The target is a PqqD family protein of the HPr-rel-A system from Nitrosomonadaceae.

Its sequence: MSTHSFWQSNNFQTLLIEDWGDEYTVFQPDSGKTHYLNQMSMHILSFLNQHSASVFDISSHLGEQFEQNSDKEFQQNIQKILYHLDALGLIKKVK

The starting design, a 64-residue minibinder: MTREEEVLEIYEEVAREYPDPASPEALEEITRRAVRIARERGIDLYIVTMDAGEGKIKVRIYDV

Predicted complex (target, then binder):
């Protein structure tokens, strides 16, 4: 687990995003894949569109948005989400 | 049965209603319906991907 990696979204402006009640369907034209993202996962993706950010930065931001403590368990969950988004080509490492 | 197996079964059942489940419009509808059925059954999902780029429907569940 790397807490020093920085992430950003990958081709965010090409995504077709539908909001259907704090749940999201994301169509990725370049791959032809369709993703469901829950509210937290989509918020991470959107945050990374505007910021190059580490898990610490993301955890602090989300702690405020979702009224959660930015503790180690929360950071570990976010890191798992980041790995999933990276595997899907929705985000990329920058450092 | 695992959570992933249950969600896959829901997706497969919904997908059977579509003549071209790999089309983008069908994938969006299948995903919306399957996720909502899973949530009604108490399954919390973070990310689910439906991949149809190889002429097959593959569903992958990403959880924390």
């Amino acid at each position: 687990m790397s807490t020093h990696s920085f992430w950003q979204s990958n081709n965010f402006q090409t995504l077709l995003i539908e909001d259907w009640g704090d749940e999201y369907t994301v169509f990725q034209p370049d791959s032809g894949k369709t993703h469901y993202l829950n509210q937290m996962s989509m918020h991470i993706l959107s945050f990374l569109n505007q910021h190059s950010a580490s898990v610490f930065d993301i955890s602090s931001h989300l702690g405020e948005q979702f009224e959660q403590n930015s503790d180690k368990e929360f950071q570990q969950n976010i890191q798992k989400i980041l790995y999933h988004l990276d595997a899907l080509g929705l985000i990329k490492k920058v450092k | 049965m695992t959570r992933e197996e249950e969600v896959l079964e829901i997706y497969e059942e919904v997908a059977r209603e579509y003549p071209d489940p790999a089309s983008p419009e069908a994938l969006e509808e299948i995903t919306r319906r399957a996720v909502r059925i899973a949530r009604e059954r108490g399954i919390d999902l973070y990310i689910v991907t439906m991949d149809a780029g190889e002429g097959k429907i593959k569903v992958r569940i990403y959880d924390v």

The site spans a sheet face bearing target Thr25, Phe27 and Tyr36, a strand edge from Lys33 to Leu37, and a helix carrying His84 and Leu88. A binder helix lies across the sheet, while a binder strand pairs with the edge. All structures and binding outcomes here are computer predictions, not measurements.

Each candidate alters the working design, the best binder so far, and its substitutions are kept only if it ranks higher.

## Candidate 1

Binder Tyr46 touches target Asn38 and Ile81, and Asp63 makes a backbone hydrogen bond to target His84. What follows with serine in place of Tyr46 and glutamate in place of Asp63?

The modelled interface deteriorates. Ser46 keeps only a backbone bond to target Asn38, and Glu63 loses the His84 bond. Either loss could be responsible.

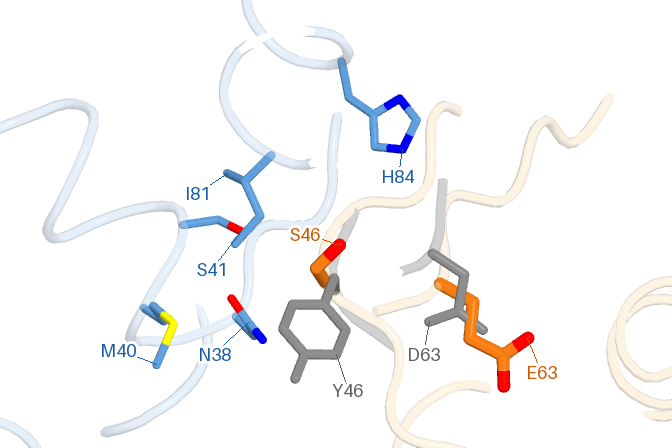
Serine in place of Tyr46 and glutamate in place of Asp63, with old side chains gray, new ones orange, and target residues including Asn38, Ile81 and His84 blue. The close-ups each come from a single predicted structure, whose polar contacts are dashed; the text follows the consensus of the predictions, so the two can differ.

## Candidate 2

Binder Met50 pairs backbone to backbone with target Thr34. How does tyrosine in place of Met50 fare?

It ranks lower. The pairing survives, but contacts elsewhere with target Trp20, Lys80 and His84 disappear, suggesting a shift in how the binder sits.

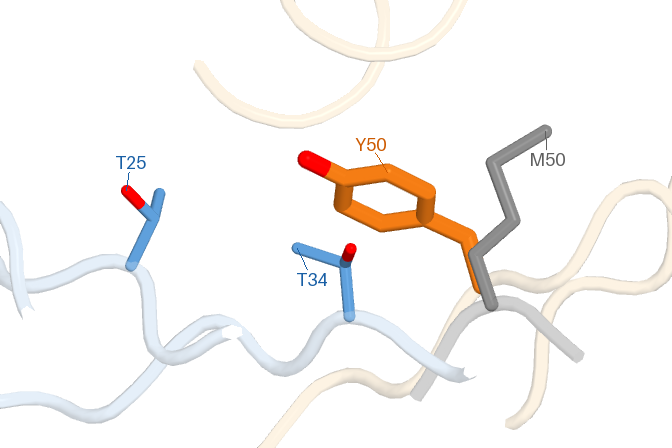
Tyrosine in place of Met50, beside target Thr25 and Thr34.

## Candidate 3

What about tyrosine in place of Val35, a helix residue resting against target Trp20 and Tyr36?

The candidate ranks lower. It cannot be placed reliably on the target, so crowding by the larger ring is only a guess.

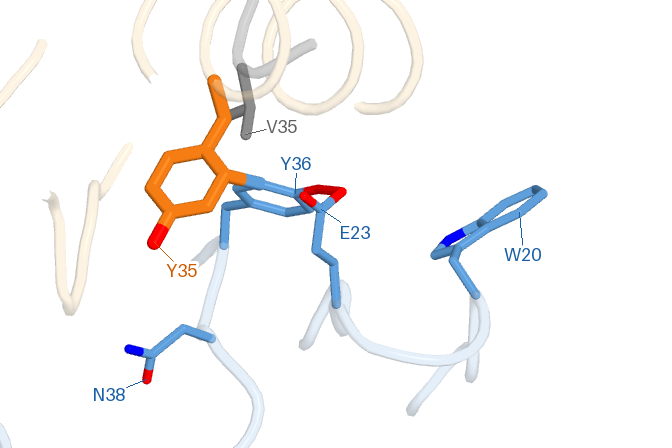
Tyrosine in place of Val35, with target Trp20, Glu23 and Tyr36.

## Candidate 4

What does phenylalanine in place of Met50, the backbone partner of target Thr34, do?

The modelled interface improves, and Phe50 joins the working design. The pairing is unchanged, while binder Leu27 reaches target Phe27 and binder Tyr46 hydrogen-bonds to target His84. Tyrosine differs only by its hydroxyl, so a wholly nonpolar ring may seat the binder better.

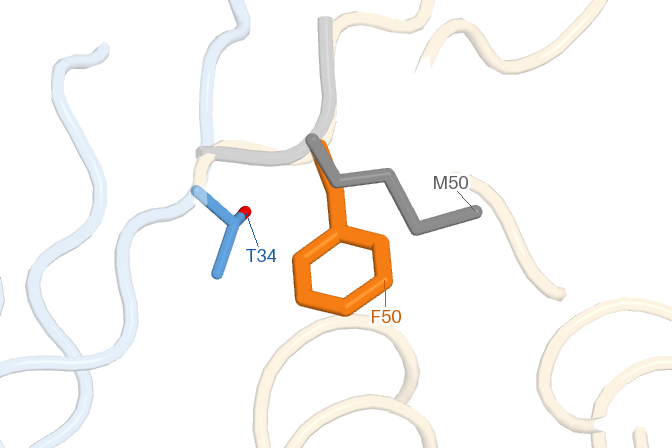
Phenylalanine in place of Met50, beside target Thr34.

## Candidate 5

Binder Leu27 touches target Phe27, and Ile47 touches target Leu37 and Ser41. What comes of phenylalanine in place of Leu27 and leucine in place of Ile47?

The ranking holds about level. The new ring adds target Lys33 and Thr34, while Leu47 trades target Ser41 for His84 and Leu88. These hydrophobic exchanges seem to rearrange contact without net benefit.

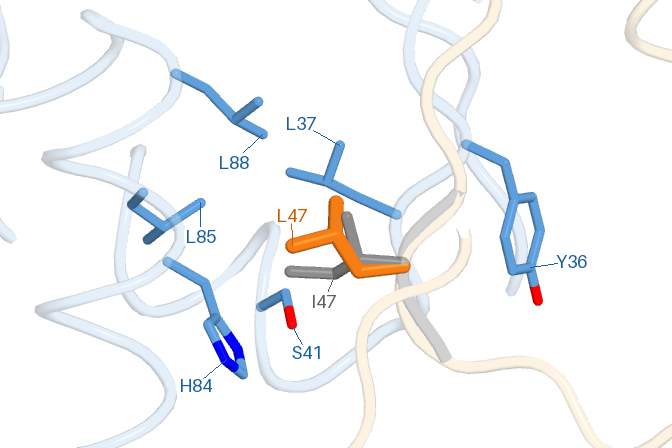
Leucine in place of Ile47, among target Leu37, Ser41, His84 and Leu88.

## Candidate 6

Binder Asp63 now only grazes target His84. Does glutamate in place of Asp63 matter on its own?

The modelled interface deteriorates sharply. No dependable bound arrangement emerges, so the contacts cannot explain why one extra methylene costs so much.

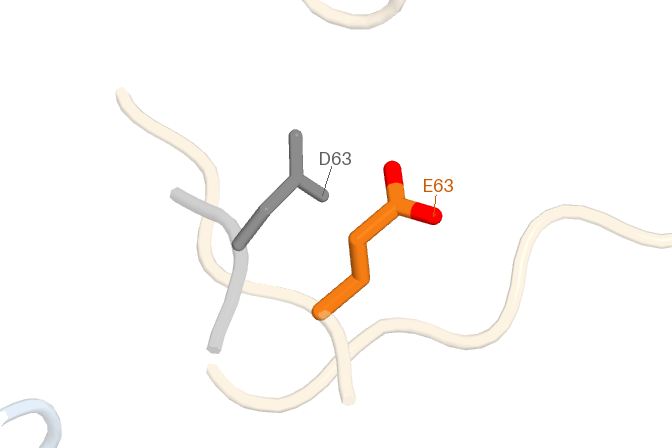
Glutamate in place of Asp63, with no target residue near enough to draw.

## Candidate 7

Tyr62, on the binder's second strand, lies against target His84 and Leu88. How does isoleucine in place of Tyr62 compare?

It ranks far lower. Ile62 meets target Ile81 and His84 but misses Leu88, and the binder helix loses target Phe27. The broad ring may help hold the whole binder in position.

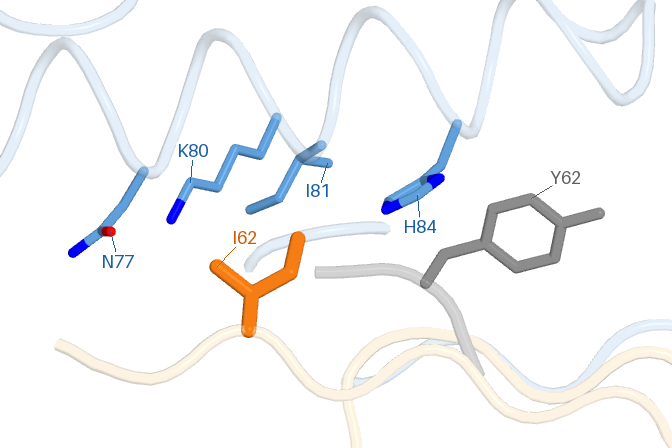
Isoleucine in place of Tyr62, near target Ile81 and His84, with the old binder overlaid on the new pose.

## Candidate 8

Binder Leu27 contacts target Phe27, while Tyr46 contacts target Asn38, Ile81 and His84. What happens with tyrosine in place of Leu27 and glutamine in place of Tyr46?

The pair ranks far lower. Tyr27 touches target Thr34 instead of Phe27, and Gln46 loses target His84. Both losses may contribute, but their effects cannot be separated.

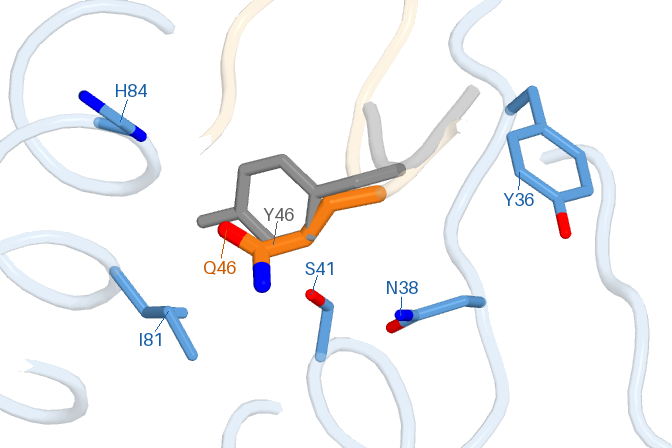
Glutamine in place of Tyr46, with target Asn38, Ile81 and His84.

## Candidate 9

Glu28, on the binder helix, sits against target Glu18 and Thr25. What is the effect of leucine in place of Glu28?

The modelled interface improves greatly, and Leu28 is carried forward. It keeps those neighbours, adds target Val26 and Phe27, and makes a backbone hydrogen bond to target Thr25. Leucine probably relieves repulsion between the glutamates while covering nonpolar surface on the sheet.

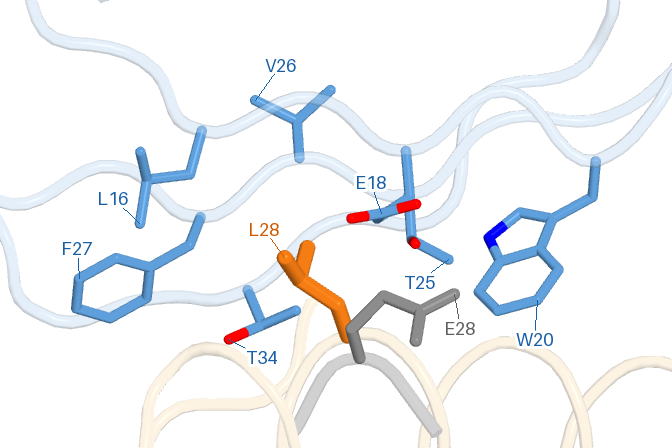
Leucine in place of Glu28, with target Glu18, Thr25, Val26 and Phe27.

## Candidate 10

Binder Arg32 leans on target Trp20 and forms a salt bridge with target Glu23; binder Leu45 brushes target Tyr36. How do glutamate in place of Arg32 and serine in place of Leu45 fare?

The rank is essentially unchanged. Glu32 still touches target Trp20 but faces a like charge, and Ser45 stays peripheral. The salt bridge appears dispensable, perhaps because water screens these charges.

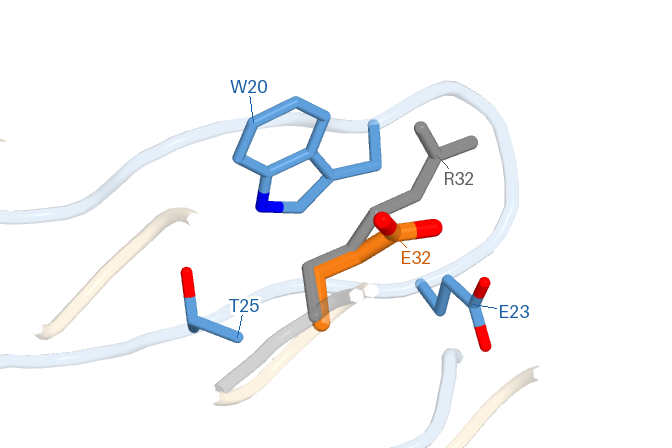
Glutamate in place of Arg32, near target Trp20 and Glu23.

## Candidate 11

With Leu28 present, binder Tyr62 still touches target His84 and Leu88. What does isoleucine in place of Tyr62 do now?

Again it ranks lower. Ile62 retains both partners, but binder Tyr46 loses its hold on target His84. A branched side chain seems to support this region less well than the ring.

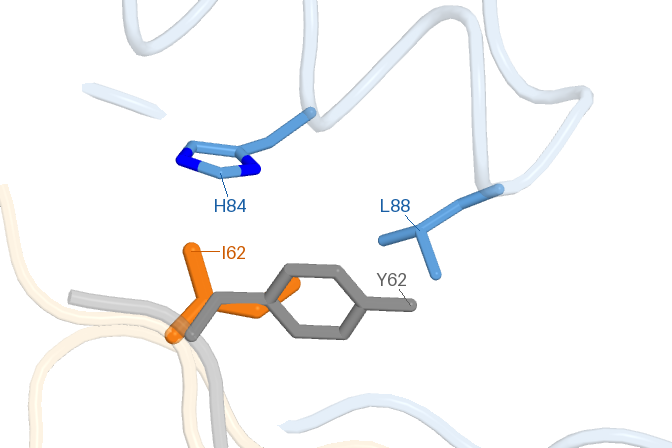
Isoleucine in place of Tyr62, beside target His84 and Leu88.

## Candidate 12

Binder Val35 rests on target Tyr36. What results from tryptophan in place of Val35?

The modelled interface deteriorates markedly. Trp35 keeps that contact and hydrogen-bonds to target Glu23, but binder Pro24 and Leu27 lose target Phe27. Together with the tyrosine result, this suggests that bulk here displaces the helix.

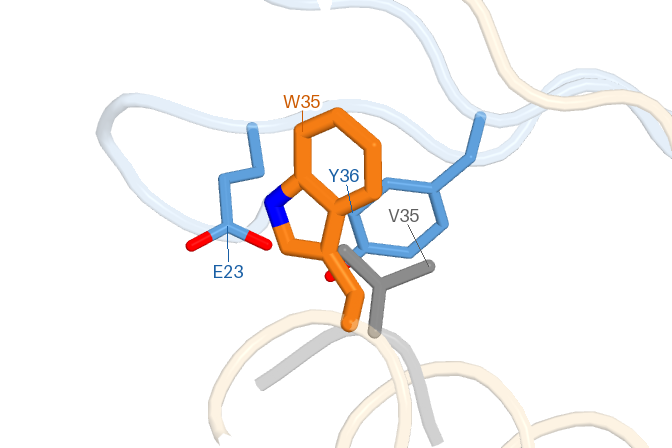
Tryptophan in place of Val35, with target Glu23 and Tyr36.

## Candidate 13

The binder's terminal Val64 touches target Asn77 and Lys80. Where does glutamate in place of Val64 rank?

It lands about level. Glu64 exchanges those contacts for a backbone hydrogen bond to target Lys80, with no salt bridge. The chain end probably adapts easily.

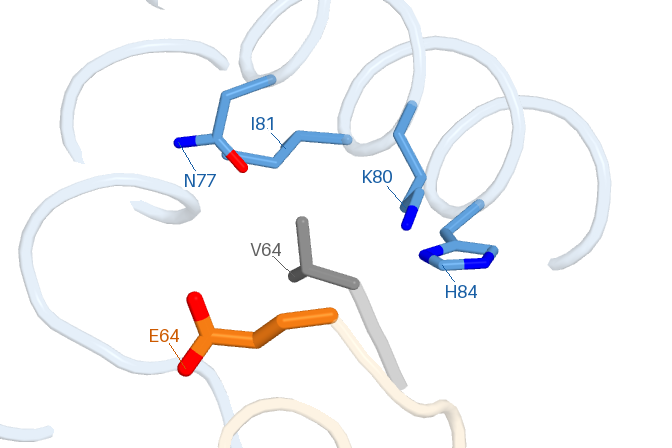
Glutamate in place of Val64, near target Asn77 and Lys80.

## Candidate 14

Binder Leu28 covers target Glu18 and Thr25 through Phe27, and Ile47 meets target Leu37 and Ser41. What follows from alanine in place of Leu28 and glutamate in place of Ile47?

This candidate ranks lower. Ala28 reaches only target Glu18. Glu47 hydrogen-bonds to target Asn38, Ser41 and His84, but binder Tyr46 loses its backbone pairing. Lost packing and a partly buried charge are both plausible causes.

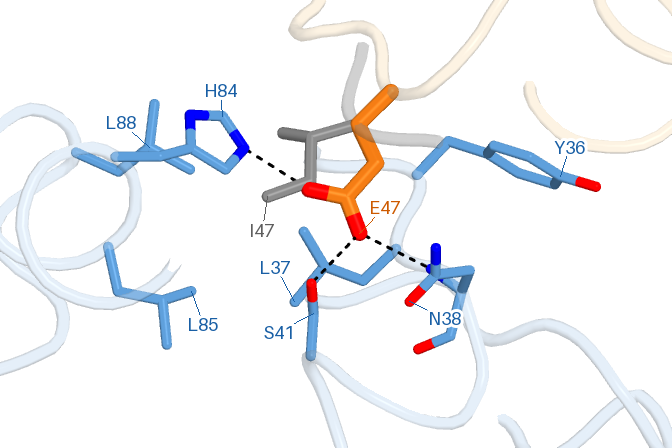
Glutamate in place of Ile47, among target Leu37, Asn38, Ser41 and His84.

## Candidate 15

Binder Thr31 faces target Thr25, Thr34 and Tyr36, and Val64 touches target Asn77 and Lys80. What about histidine in place of Thr31 and glutamine in place of Val64?

The modelled interface deteriorates greatly. His31 adds target His35 and a bond to the Thr34 backbone, but binder Pro24 and Leu27 leave target Phe27. Gln64 only skims target Lys80. Since position 64 tolerates glutamate, wedging by histidine is the likelier cause, though unproven.

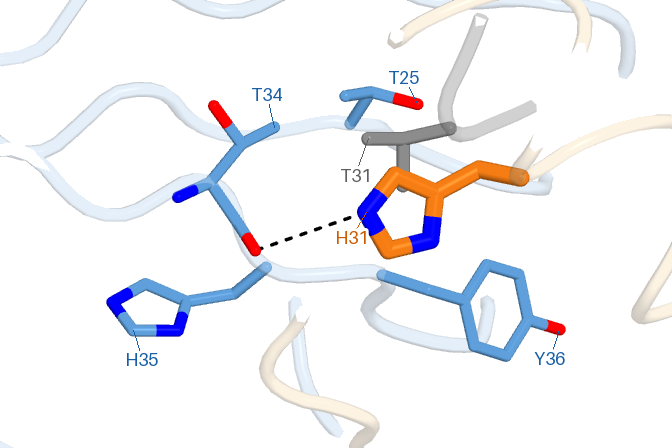
Histidine in place of Thr31, with target Thr25, Thr34, His35 and Tyr36.

## Candidate 16

Pro24, early in the binder helix, touches target Phe27. How does lysine in place of Pro24 fare?

The ranking scarcely moves. Lys24 keeps target Phe27 and adds Leu16, so its aliphatic stem may stand in for the proline ring.

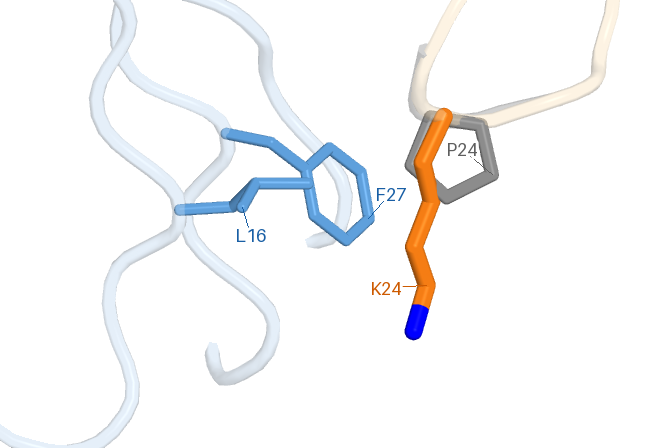
Lysine in place of Pro24, beside target Leu16 and Phe27.

## Candidate 17

Binder Thr31 contacts target Thr25, Thr34 and Tyr36, while Tyr46 bonds to target Asn38 and His84. What do alanine in place of Thr31 and asparagine in place of Tyr46 bring?

The candidate ranks higher, and both enter the working design. Ala31 lightly brushes target Thr25 and Thr34. Asn46 keeps the backbone pairing with target Asn38 and adds a hydrogen bond to it, while binder Ile47 and Asp63 take up target His84. A closer helix fit or the new polar bond could explain the gain; neither substitution is tested alone.

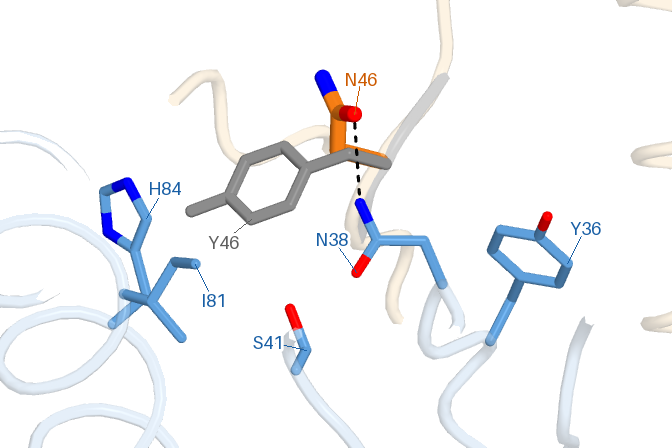
Asparagine in place of Tyr46, with target Asn38, Ser41 and His84.

## Candidate 18

Binder Pro24 meets target Phe27, and Asp63 makes a backbone bond to target His84. What changes with valine in place of Pro24 and tyrosine in place of Asp63?

The modelled interface stays much the same. Both contacts persist, presumably because valine is also nonpolar and a backbone bond needs no aspartate.

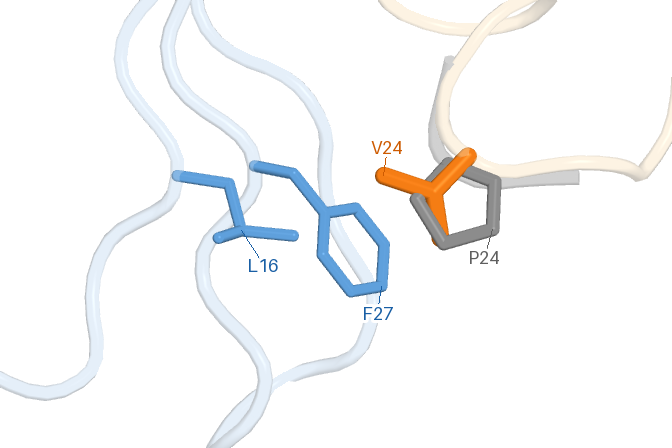
Valine in place of Pro24, beside target Leu16 and Phe27.

## What the predictions favor

Candidate 17 is the best overall and ranks far higher than the start, carrying Leu28, Ala31, Asn46 and Phe50.

Its sequence: MTREEEVLEIYEEVAREYPDPASPEALLEIARRAVRIARERGIDLNIVTFDAGEGKIKVRIYDV

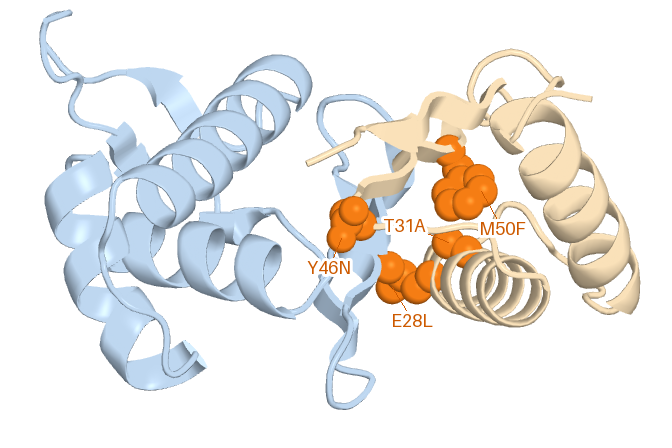
The final complex, with the target pale blue, the binder pale orange and side chains that differ from the start as orange spheres.

The predictions favor a binder whose backbone at positions 46, 48 and 50 pairs with target Asn38, Tyr36 and Thr34. On that framework, the clearest preferences are leucine at 28, beside target Glu18 and Phe27; phenylalanine at 50 over methionine or tyrosine; and tyrosine at 62 over isoleucine, against target His84 and Leu88. Compact valine suits position 35, alanine at 31 and asparagine at 46 are favored as a pair, and 47 is probably best kept hydrophobic.

Binder positions 24, 32, 45 and 64 appear more tolerant. The predictions disfavor glutamate at 28 or 63, large rings at 35 and probably bulk at 31. Added hydrogen bonds do not rescue the candidates whose helix loses contacts with target Phe27.